# Designing a minibinder for RNA polymerase RpoN

The target is RNA polymerase RpoN.

Target sequence: MDESQEAALVCRCQAGDTEAFRELIGTYKNTLFGVALLMTRDRSSAEDAVQEGLIKIWQHLPSLQKPESIKAWLVRIVVNEVKQQFRMKRLVAVPLDMADDIASEADSPEDDAIQAENRRNMRQALNTLPPEQRDAIILRFYSDLTVPEIATVMNQPQGTIKSRLNRGLARLNNGLKNQDLVQWWK

Starting binder sequence: GPSEREARKNALRDIMADLVSKLDSGEMSEKEFRNETLSTMKDFGFNMLEFVDFMNDQKDEIFGFDEDDDDGKYSVREVLAIVILLQA

Predicted structure:
């Protein structure tokens, strides 16, 4: 969907078109759920956050001034729901061993054991980071938000976001490098 | 043998340097870069951890010897994040 088609879809949603809304959410549901899942590390909590987020999205979409900002705006609402769950202390840090049993909806039959192992390794590495660094990395590289957009979503100065990204990337990279590997190219 | 290993290493390095150049110039989006890189990793038989190690080991040749944080260019750490994070 190009930017012109998306802006038109957003405008239809703002006018109350429920079919347009279903199409818009269909475009972003995997991104929204993935962000929520990576942040909560619990499928049920992620589903709840997205479900509550969708209600607020429908209610507040008419007030969106800039349709071209739709992705960051949607992500912000879902992230706020996740943060509300943590403030209410409903979430418990859970090891990601549950991910080993789950063929996620993003997994096709072609996503083999290699892709599942890669996702598990990445999720484990992300979990070693302080939450603020992990969340910044998720928003930048999983949901493709810019630093200004992440600053808005997280309600932090851009300099703080840049610092979290820099430190988080360094920590993530070091965590992945410390594996016992046989290196065929050397 | 060693010449075959060297040639394979040089081929992968040259491919990645080309992809990074296209990413830096904007010719290739981050999504396109990830997909091309994942395909390349599969062709060379790399898992994620081997790729991380390769890119760090070869970073000067792939990214150049730039010590500055240039907002117009991607670092090896940013490229690794683009490729190995879970994107739908």
């Amino acid at each position: 969907m190009d930017e012109s088609q998306e802006a038109a879809l957003v405008c239809r949603c703002q006018a109350g078109d429920t079919e347009a809304f279903r199409e818009l959410i269909g475009t972003y549901k995997n991104t929204l759920f993935g962000v929520a899942l990576l942040m909560t590390r619990d499928r049920s909590s992620a589903e709840d956050a997205v479900q509550e987020g969708l209600i607020k999205i429908w209610q507040h979409l008419p007030s969106l001034q800039k349709p071209e900002s739709i992705k960051a705006w949607l992500v912000r609402i879902v992230v706020n729901e996740v943060k509300q769950q943590f403030r209410m202390k409903r979430l418990v840090a859970v090891p990601l061993d549950m991910a080993d049993d789950i063929a996620s909806e993003a997994d096709s039959p072609e996503d083999d054991a290699i892709q599942a192992e890669n996702r598990r390794n990445m999720r484990q590495a992300l979990n070693t980071l302080p939450p603020e660094q992990r969340d910044a990395i998720i928003l930048r590289f999983y949901s493709d938000l810019t630093v200004p957009e992440i600053a808005t979503v997280m309600n932090q100065p851009q300099g703080t976001i840049k610092s979290r990204l820099n430190r988080g990337l360094a920590r993530l990279n070091n965590g992945l490098k410390n594996q016992d590997l046989v290196q065929w190219w050397k | 043998g060693p010449s075959e290993r060297e040639a394979r290493k040089n081929a992968l390095r040259d491919i990645m340097a080309d992809l990074v150049s296209k990413l830096d110039s904007g010719e290739m989006s981050e999504k396109e870069f990830r997909n091309e890189t994942l395909s390349t990793m599969k062709d060379f038989g790399f898992n994620m951890l081997e790729f991380v190690d390769f890119m760090n080991d070869q970073k000067d040749e792939i990214f150049g010897f730039d010590e500055d944080d240039d907002d117009g260019k991607y670092s090896v750490r940013e490229v690794l994040a683009i490729v190995i994070l879970l994107q739908a």

Every structure and binding outcome here comes from computation, and none from measurement.

## Mutant 1

Problem. The starting binder, the current lead, takes L to Y at position 49 and D to S at position 53, both in helix 3. L49 rests on target L176, and D53 on target Q183 and W185. Does the mutant retain less predicted affinity?

Solution. No, it retains about the same, and the lead is unchanged. Y49 adds target N121 and Q179, S53 keeps only W185, and binder D57 gains a hydrogen bond to that tryptophan. Gains and losses may cancel.

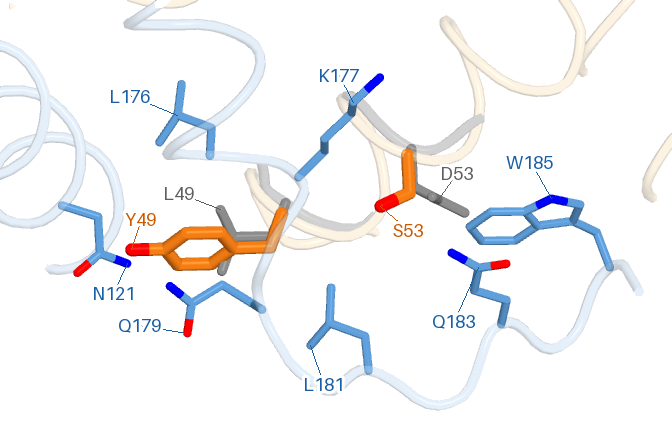
Y49 and S53 near target N121, L176 and W185, with old side chains gray, new ones orange and target residues blue. In every panel, a dashed line is a polar contact in that particular model; a bond that most other predictions lack is treated as absent in the text.

## Mutant 2

Problem. The replacements are F to M at position 54 (helix 3) and Q to V at position 87 (helix 4). F54 lies against target W185, and Q87 against target Y142. What is the predicted verdict?

Solution. Detrimental, so both are dropped. The mutant cannot be placed reliably on the target. Losing the ring that meets W185 may matter, but either replacement could be responsible.

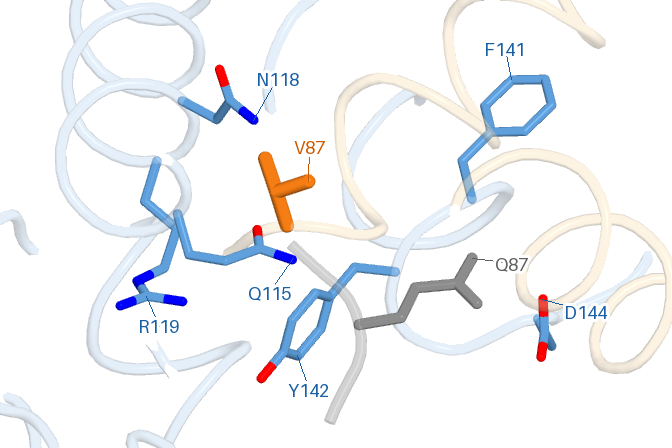
Q to V at position 87, overlaid on the earlier pose, near target F141 and Y142.

## Mutant 3

Problem. This mutant has K to A at position 9 (helix 1) and E to L at position 78 (helix 4). K9 contacts target W185, and E78 target F141. Does the pair cost any predicted binding?

Solution. Yes, modelled binding is lost, and the lead stands. The new pose is uncertain. Alanine lacks the long chain that lysine can lay across a tryptophan, which is one possible cause.

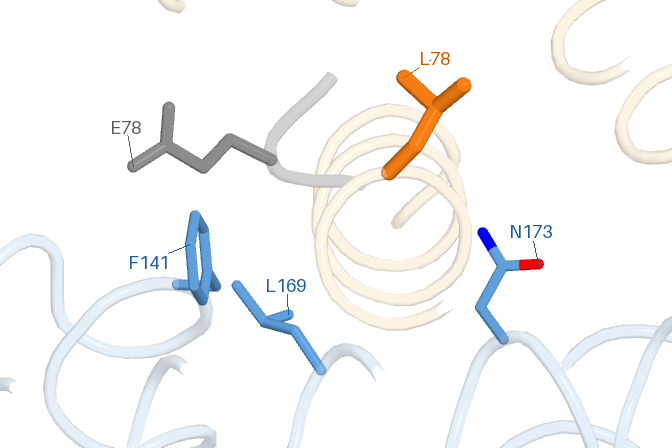
E to L at position 78, overlaid on the earlier pose, near target F141 and L169.

## Mutant 4

Problem. Consider E to D at position 30 (helix 2) and A to V at position 81 (helix 4). E30 forms a salt bridge with target R140, near the like-charged D144, while A81 sits against target F141. What outcome would you anticipate?

Solution. A large predicted decline, and neither is kept. With no dependable pose, the reasons are tentative: aspartate may be too short for the bridge, and branched valine may crowd F141.

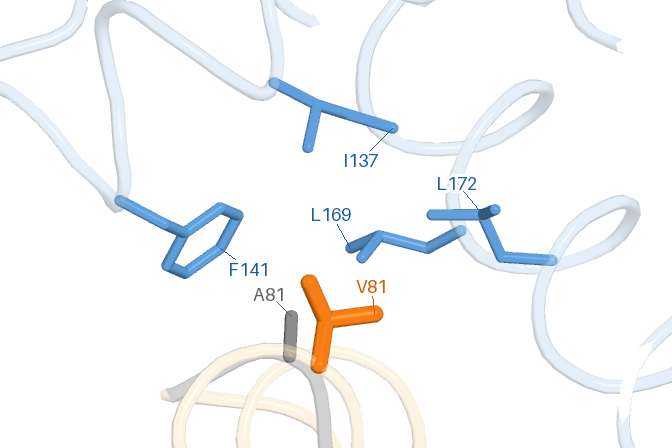
A to V at position 81, with target I137, F141, L169 and L172.

## Mutant 5

Problem. The binder takes F to L at position 46 (a loop) and L to I at position 85 (helix 4). F46 touches target W184 and W185, and L85 nestles among target M122, L126, I137 and F141. Is less predicted affinity retained?

Solution. No, the mutant is predicted to hold more, and it becomes the current lead. L46 keeps only W184, I85 adds target Y142 to the old contacts, and binder L49 reaches target N121. Isoleucine branches closer to the backbone and may fit this hydrophobic patch better, though its effect is not isolated.

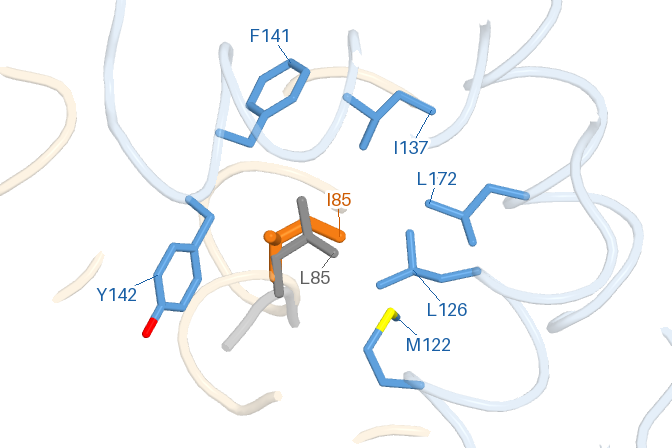
L to I at position 85, among target M122, L126, I137, F141 and Y142.

## Mutant 6

Problem. Take Y to E at position 74 (a loop) and E to V at position 78 (helix 4). In the current lead, Y74 grazes target R140, and E78 grazes target F141 and L169. What is the verdict?

Solution. Strongly detrimental in the prediction, so the lead stays. E74 finds no lasting partner, and V78 remains marginal. Binder R77 loses target N173, and binder I85 loses target Y142. Valine's poor fit to helices might unsettle helix 4, but the direct contacts explain little.

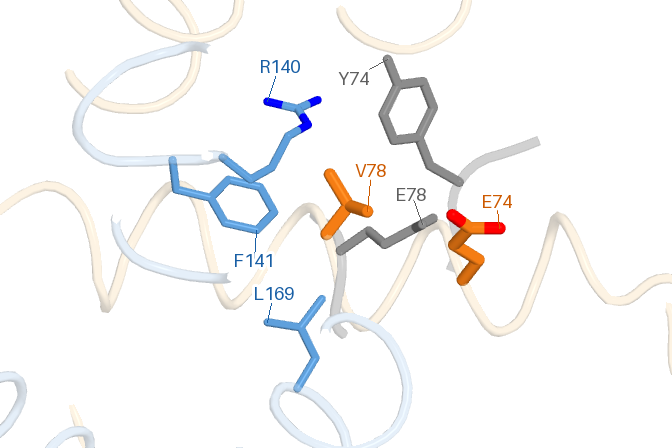
The replacements E74 and V78, near target R140, F141 and L169.

## Mutant 7

Problem. The replacements are K to R at position 9 and L to Q at position 49. K9 leans on target W185, and L49 on target N121 and L176. Do they cost anything in binding?

Solution. Yes, predicted binding falls, and both are discarded. R9 stays on W185 and hydrogen-bonds to its backbone, while Q49 leaves its old partners to bond with target N178. Polar bonds that compete with water may not repay the lost hydrophobic contact with L176.

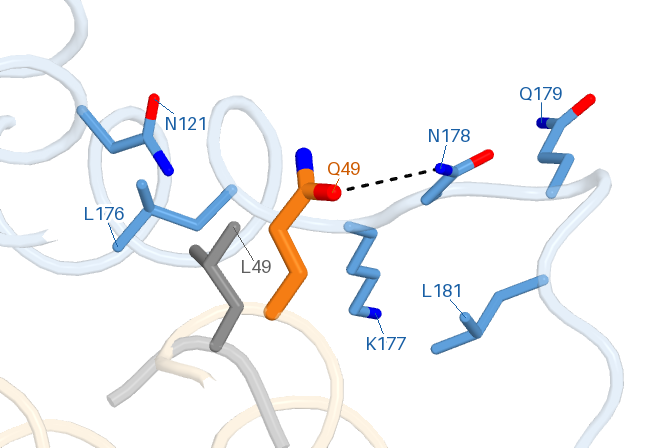
L to Q at position 49, near target N121, L176 and N178.

## Mutant 8

Problem. Helix 4 takes R to D at position 77 and I to F at position 84. R77 lies along target L169, A170 and N173, and I84 touches target M122 and L176. What would you expect for binding?

Solution. A predicted improvement, making this the current lead. D77 keeps L169 and hydrogen-bonds to N173, F84 rests on M122, and binder M48 gains target N121. The new bond, the ring against methionine, or both could account for the gain.

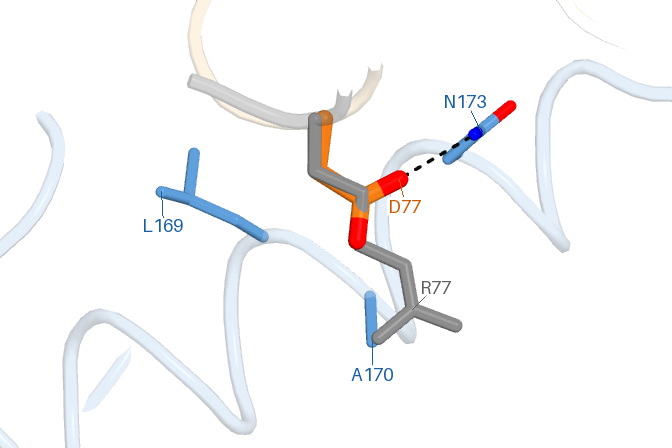
R to D at position 77, beside target L169, A170 and N173.

## Mutant 9

Problem. Helix 3 takes E to D at position 50 and D to E at position 57. E50 brushes target L181, Q183 and W185, and D57 meets target K186. Does the mutant retain less predicted affinity than the current lead?

Solution. Yes, it retains less and is set aside. D50 only skims target L181, V182 and W185. E57 forms a salt bridge with K186 as binder D53 loses its own, so the bridge seems merely to move. With charge unchanged, side-chain length probably matters.

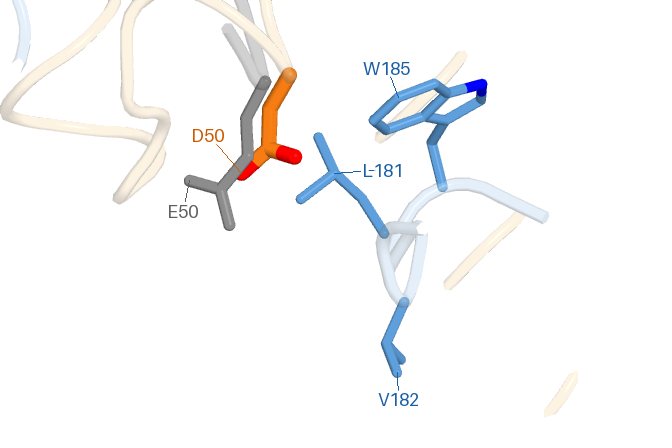
E to D at position 50, near target L181, V182 and W185.

## Mutant 10

Problem. This mutant pairs K to R at position 9 with M to H at position 48 (helix 3). K9 touches target W185. M48 contacts target N118, N121 and M122, and its backbone hydrogen-bonds to N118. What is the predicted verdict?

Solution. Detrimental, and the lead remains. R9 still meets W185. H48 touches target E117, N118 and N121 and bonds to N121, but lacks the M122 contact and the backbone bond. Flexible, nonpolar methionine may suit this spot better, although R9, also present in mutant 7, could contribute.

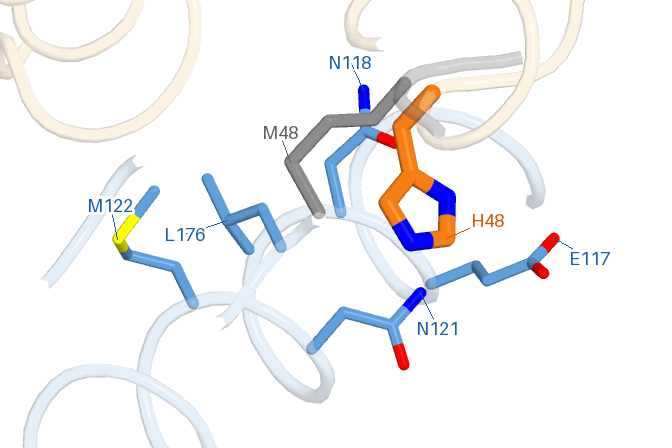
M to H at position 48, near target E117, N118, N121 and M122.

## Mutant 11

Problem. Consider E to Q at position 30 with F to M at position 54. E30 pairs with target R140, and F54 rests on target W185. Is there a cost in binding?

Solution. Yes, much predicted binding is lost, and neither carries forward. Q30 hardly reaches target R140 and D144, M54 keeps W185, and binder I85 loses target M122. Neutral glutamine cannot form the salt bridge, a likely cause, though M54 may share responsibility.

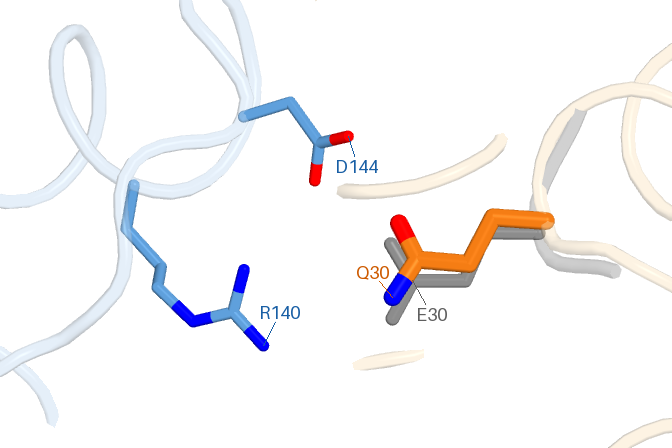
E to Q at position 30, beside target R140 and D144.

## Mutant 12

Problem. The binder takes N to H at position 56 (helix 3) and L to F at position 80 (helix 4). N56 hydrogen-bonds to target N173, which L80 lightly touches. What outcome would you anticipate?

Solution. A steep predicted decline, leaving the lead in place. H56 gives up the bond and only grazes target K177. F80 settles against N173, while binder V52 loses target L176. Two bulkier rings may disturb a spot better served by a small amide.

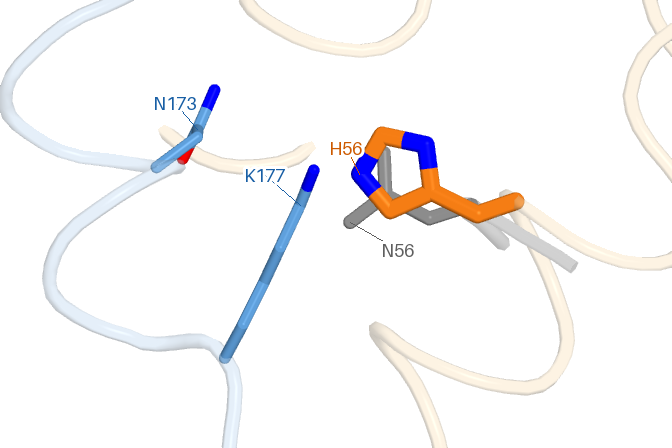
N to H at position 56, with target N173 and K177.

## Mutant 13

Problem. The replacements are L to H at position 49 and D to Y at position 57. L49 contacts target L176, and D57 target K186. Does less predicted affinity remain?

Solution. No, about the same remains, and the lead is kept. H49 touches target L176 and N178 and hydrogen-bonds to N121 and the L176 backbone. Y57 lies on target W185 and K186, but binder D53 loses its salt bridge, perhaps offsetting the gains. Like tyrosine, and unlike glutamine, histidine at 49 preserves the L176 contact.

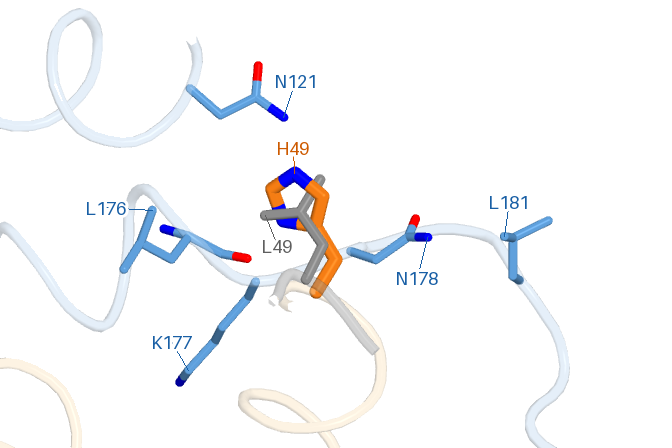
L to H at position 49, near target N121, L176 and N178.

## Mutant 14

Problem. Take R to Y at position 5 (helix 1) and D to M at position 77. R5 rests on target W184, while D77 touches target L169 and bonds to N173. What is the verdict?

Solution. The prediction is sharply detrimental, and both are dropped. Y5 contacts target W184 and W185, and M77 spreads over target L169, A170 and N173 without the hydrogen bond. That bond may be worth more than broader contact, though losing the arginine could also matter.

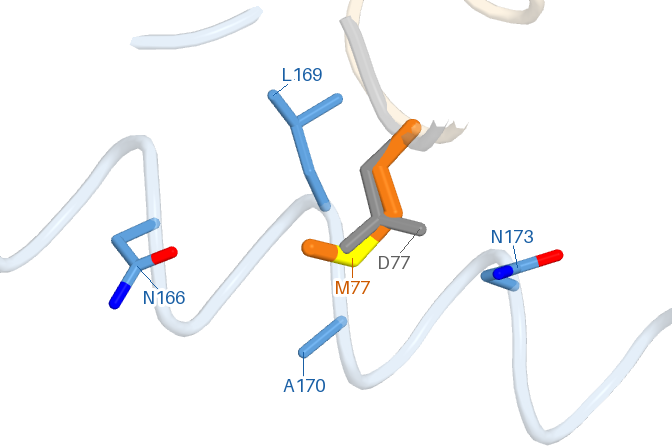
D to M at position 77, near target L169, A170 and N173.

## Mutant 15

Problem. This mutant has L to P at position 86, near the end of helix 4, and A to L at position 88, the binder's last residue. Neither old residue holds a consistent target contact in the current lead. Does the pair cost any binding?

Solution. No, it gains greatly in predicted binding and becomes the current lead. L88 reaches target L38, R119, M122 and Y142, while P86 just brushes target F141 and Y142. Leucine probably anchors the tail on a largely hydrophobic surface, and helix-breaking proline may steer it there. Their contributions are not separated.

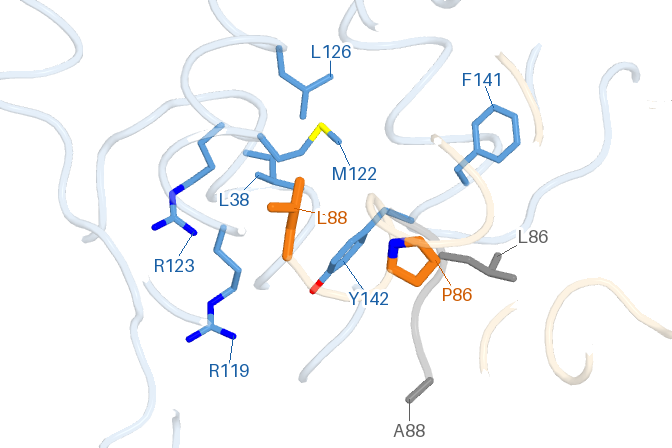
The replacements P86 and L88, with the old binder overlaid on the new pose, near target L38, R119, M122 and Y142.

## Mutant 16

Problem. Consider R to Y at position 8 (helix 1) and N to W at position 47 (a loop). R8 lies against target W184, and N47 skims target I114 and N118. What would you expect for binding?

Solution. A large predicted decline, so the lead stands. No trustworthy pose is available to explain it. Tryptophan may be too bulky for the loop, or W184 may prefer arginine's positive charge.

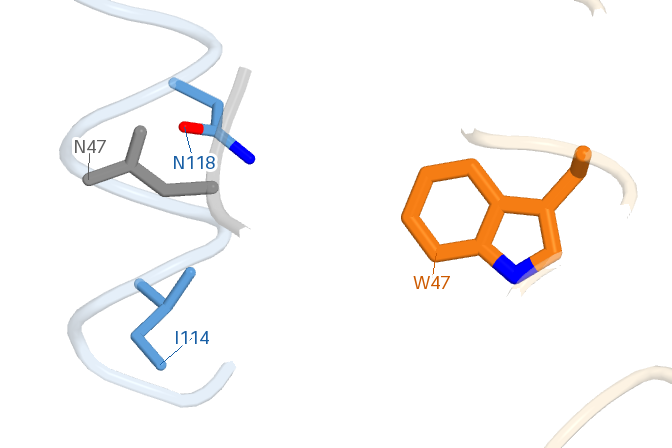
N to W at position 47, overlaid on the earlier pose, near target I114 and N118.

## Mutant 17

Problem. The binder takes E to N at position 50 and L to T at position 88. E50 contacts target L181 and Q183, and L88 target L38, R119, M122 and Y142. Does the mutant retain less predicted affinity?

Solution. Yes, far less, and it is not kept. N50 shifts to target W185, T88 touches only target T31 and Y142, and binder I85 loses target I137. Small, polar threonine probably cannot anchor the tail as leucine does, though N50 may add to the loss.

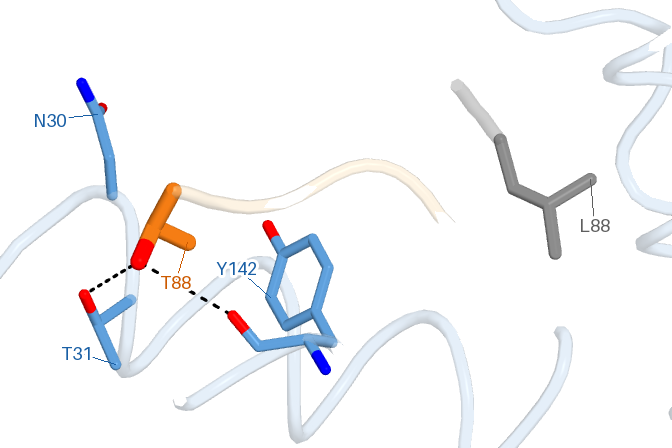
L to T at position 88, with the old binder overlaid on the new pose, near target N30, T31 and Y142.

## What the predictions favor

The best design is mutant 15, predicted to bind far better than the start, with a confidently modelled interface. It carries L46, D77, F84, I85, P86 and L88.

Final sequence: GPSEREARKNALRDIMADLVSKLDSGEMSEKEFRNETLSTMKDFGLNMLEFVDFMNDQKDEIFGFDEDDDDGKYSVDEVLAIVFIPQL

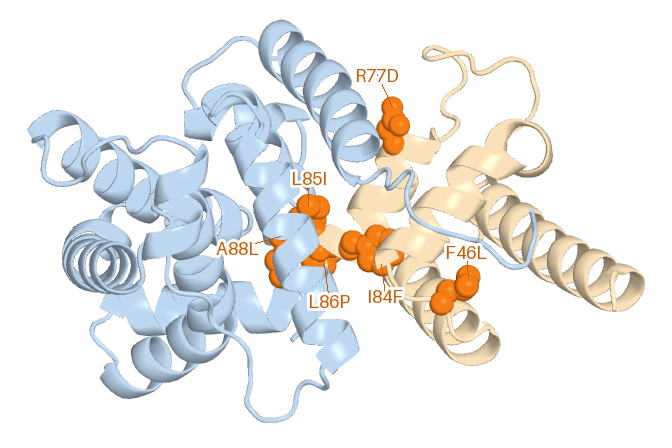
The final complex, with the target pale blue, the binder pale orange and side chains that differ from the start as orange spheres.

Because replacements come in pairs, each position's preference is an inference. The predictions favor a hydrophobic face on helix 4 and the tail: small A81 and nonpolar I82 against target F141, F84 on target M122, I85 in the patch around target L126 and I137, and L88 reaching target L38 and Y142. On helix 3, they favor M48 against target M122, with V52 and a leucine or ring at 49 against target L176. Binder R5, R8, K9 and F54 cover target W184 and W185.

The favored polar contacts are binder E30 to target R140, binder D53 to target K186, and binder N56 and D77 to target N173. The predictions argue against shortening or neutralizing binder E30 and E50, adding bulk at 47, 56, 80 or 81, making 77 or 78 hydrophobic, and trading the nonpolar contacts at 48, 49 or 88 for polar ones.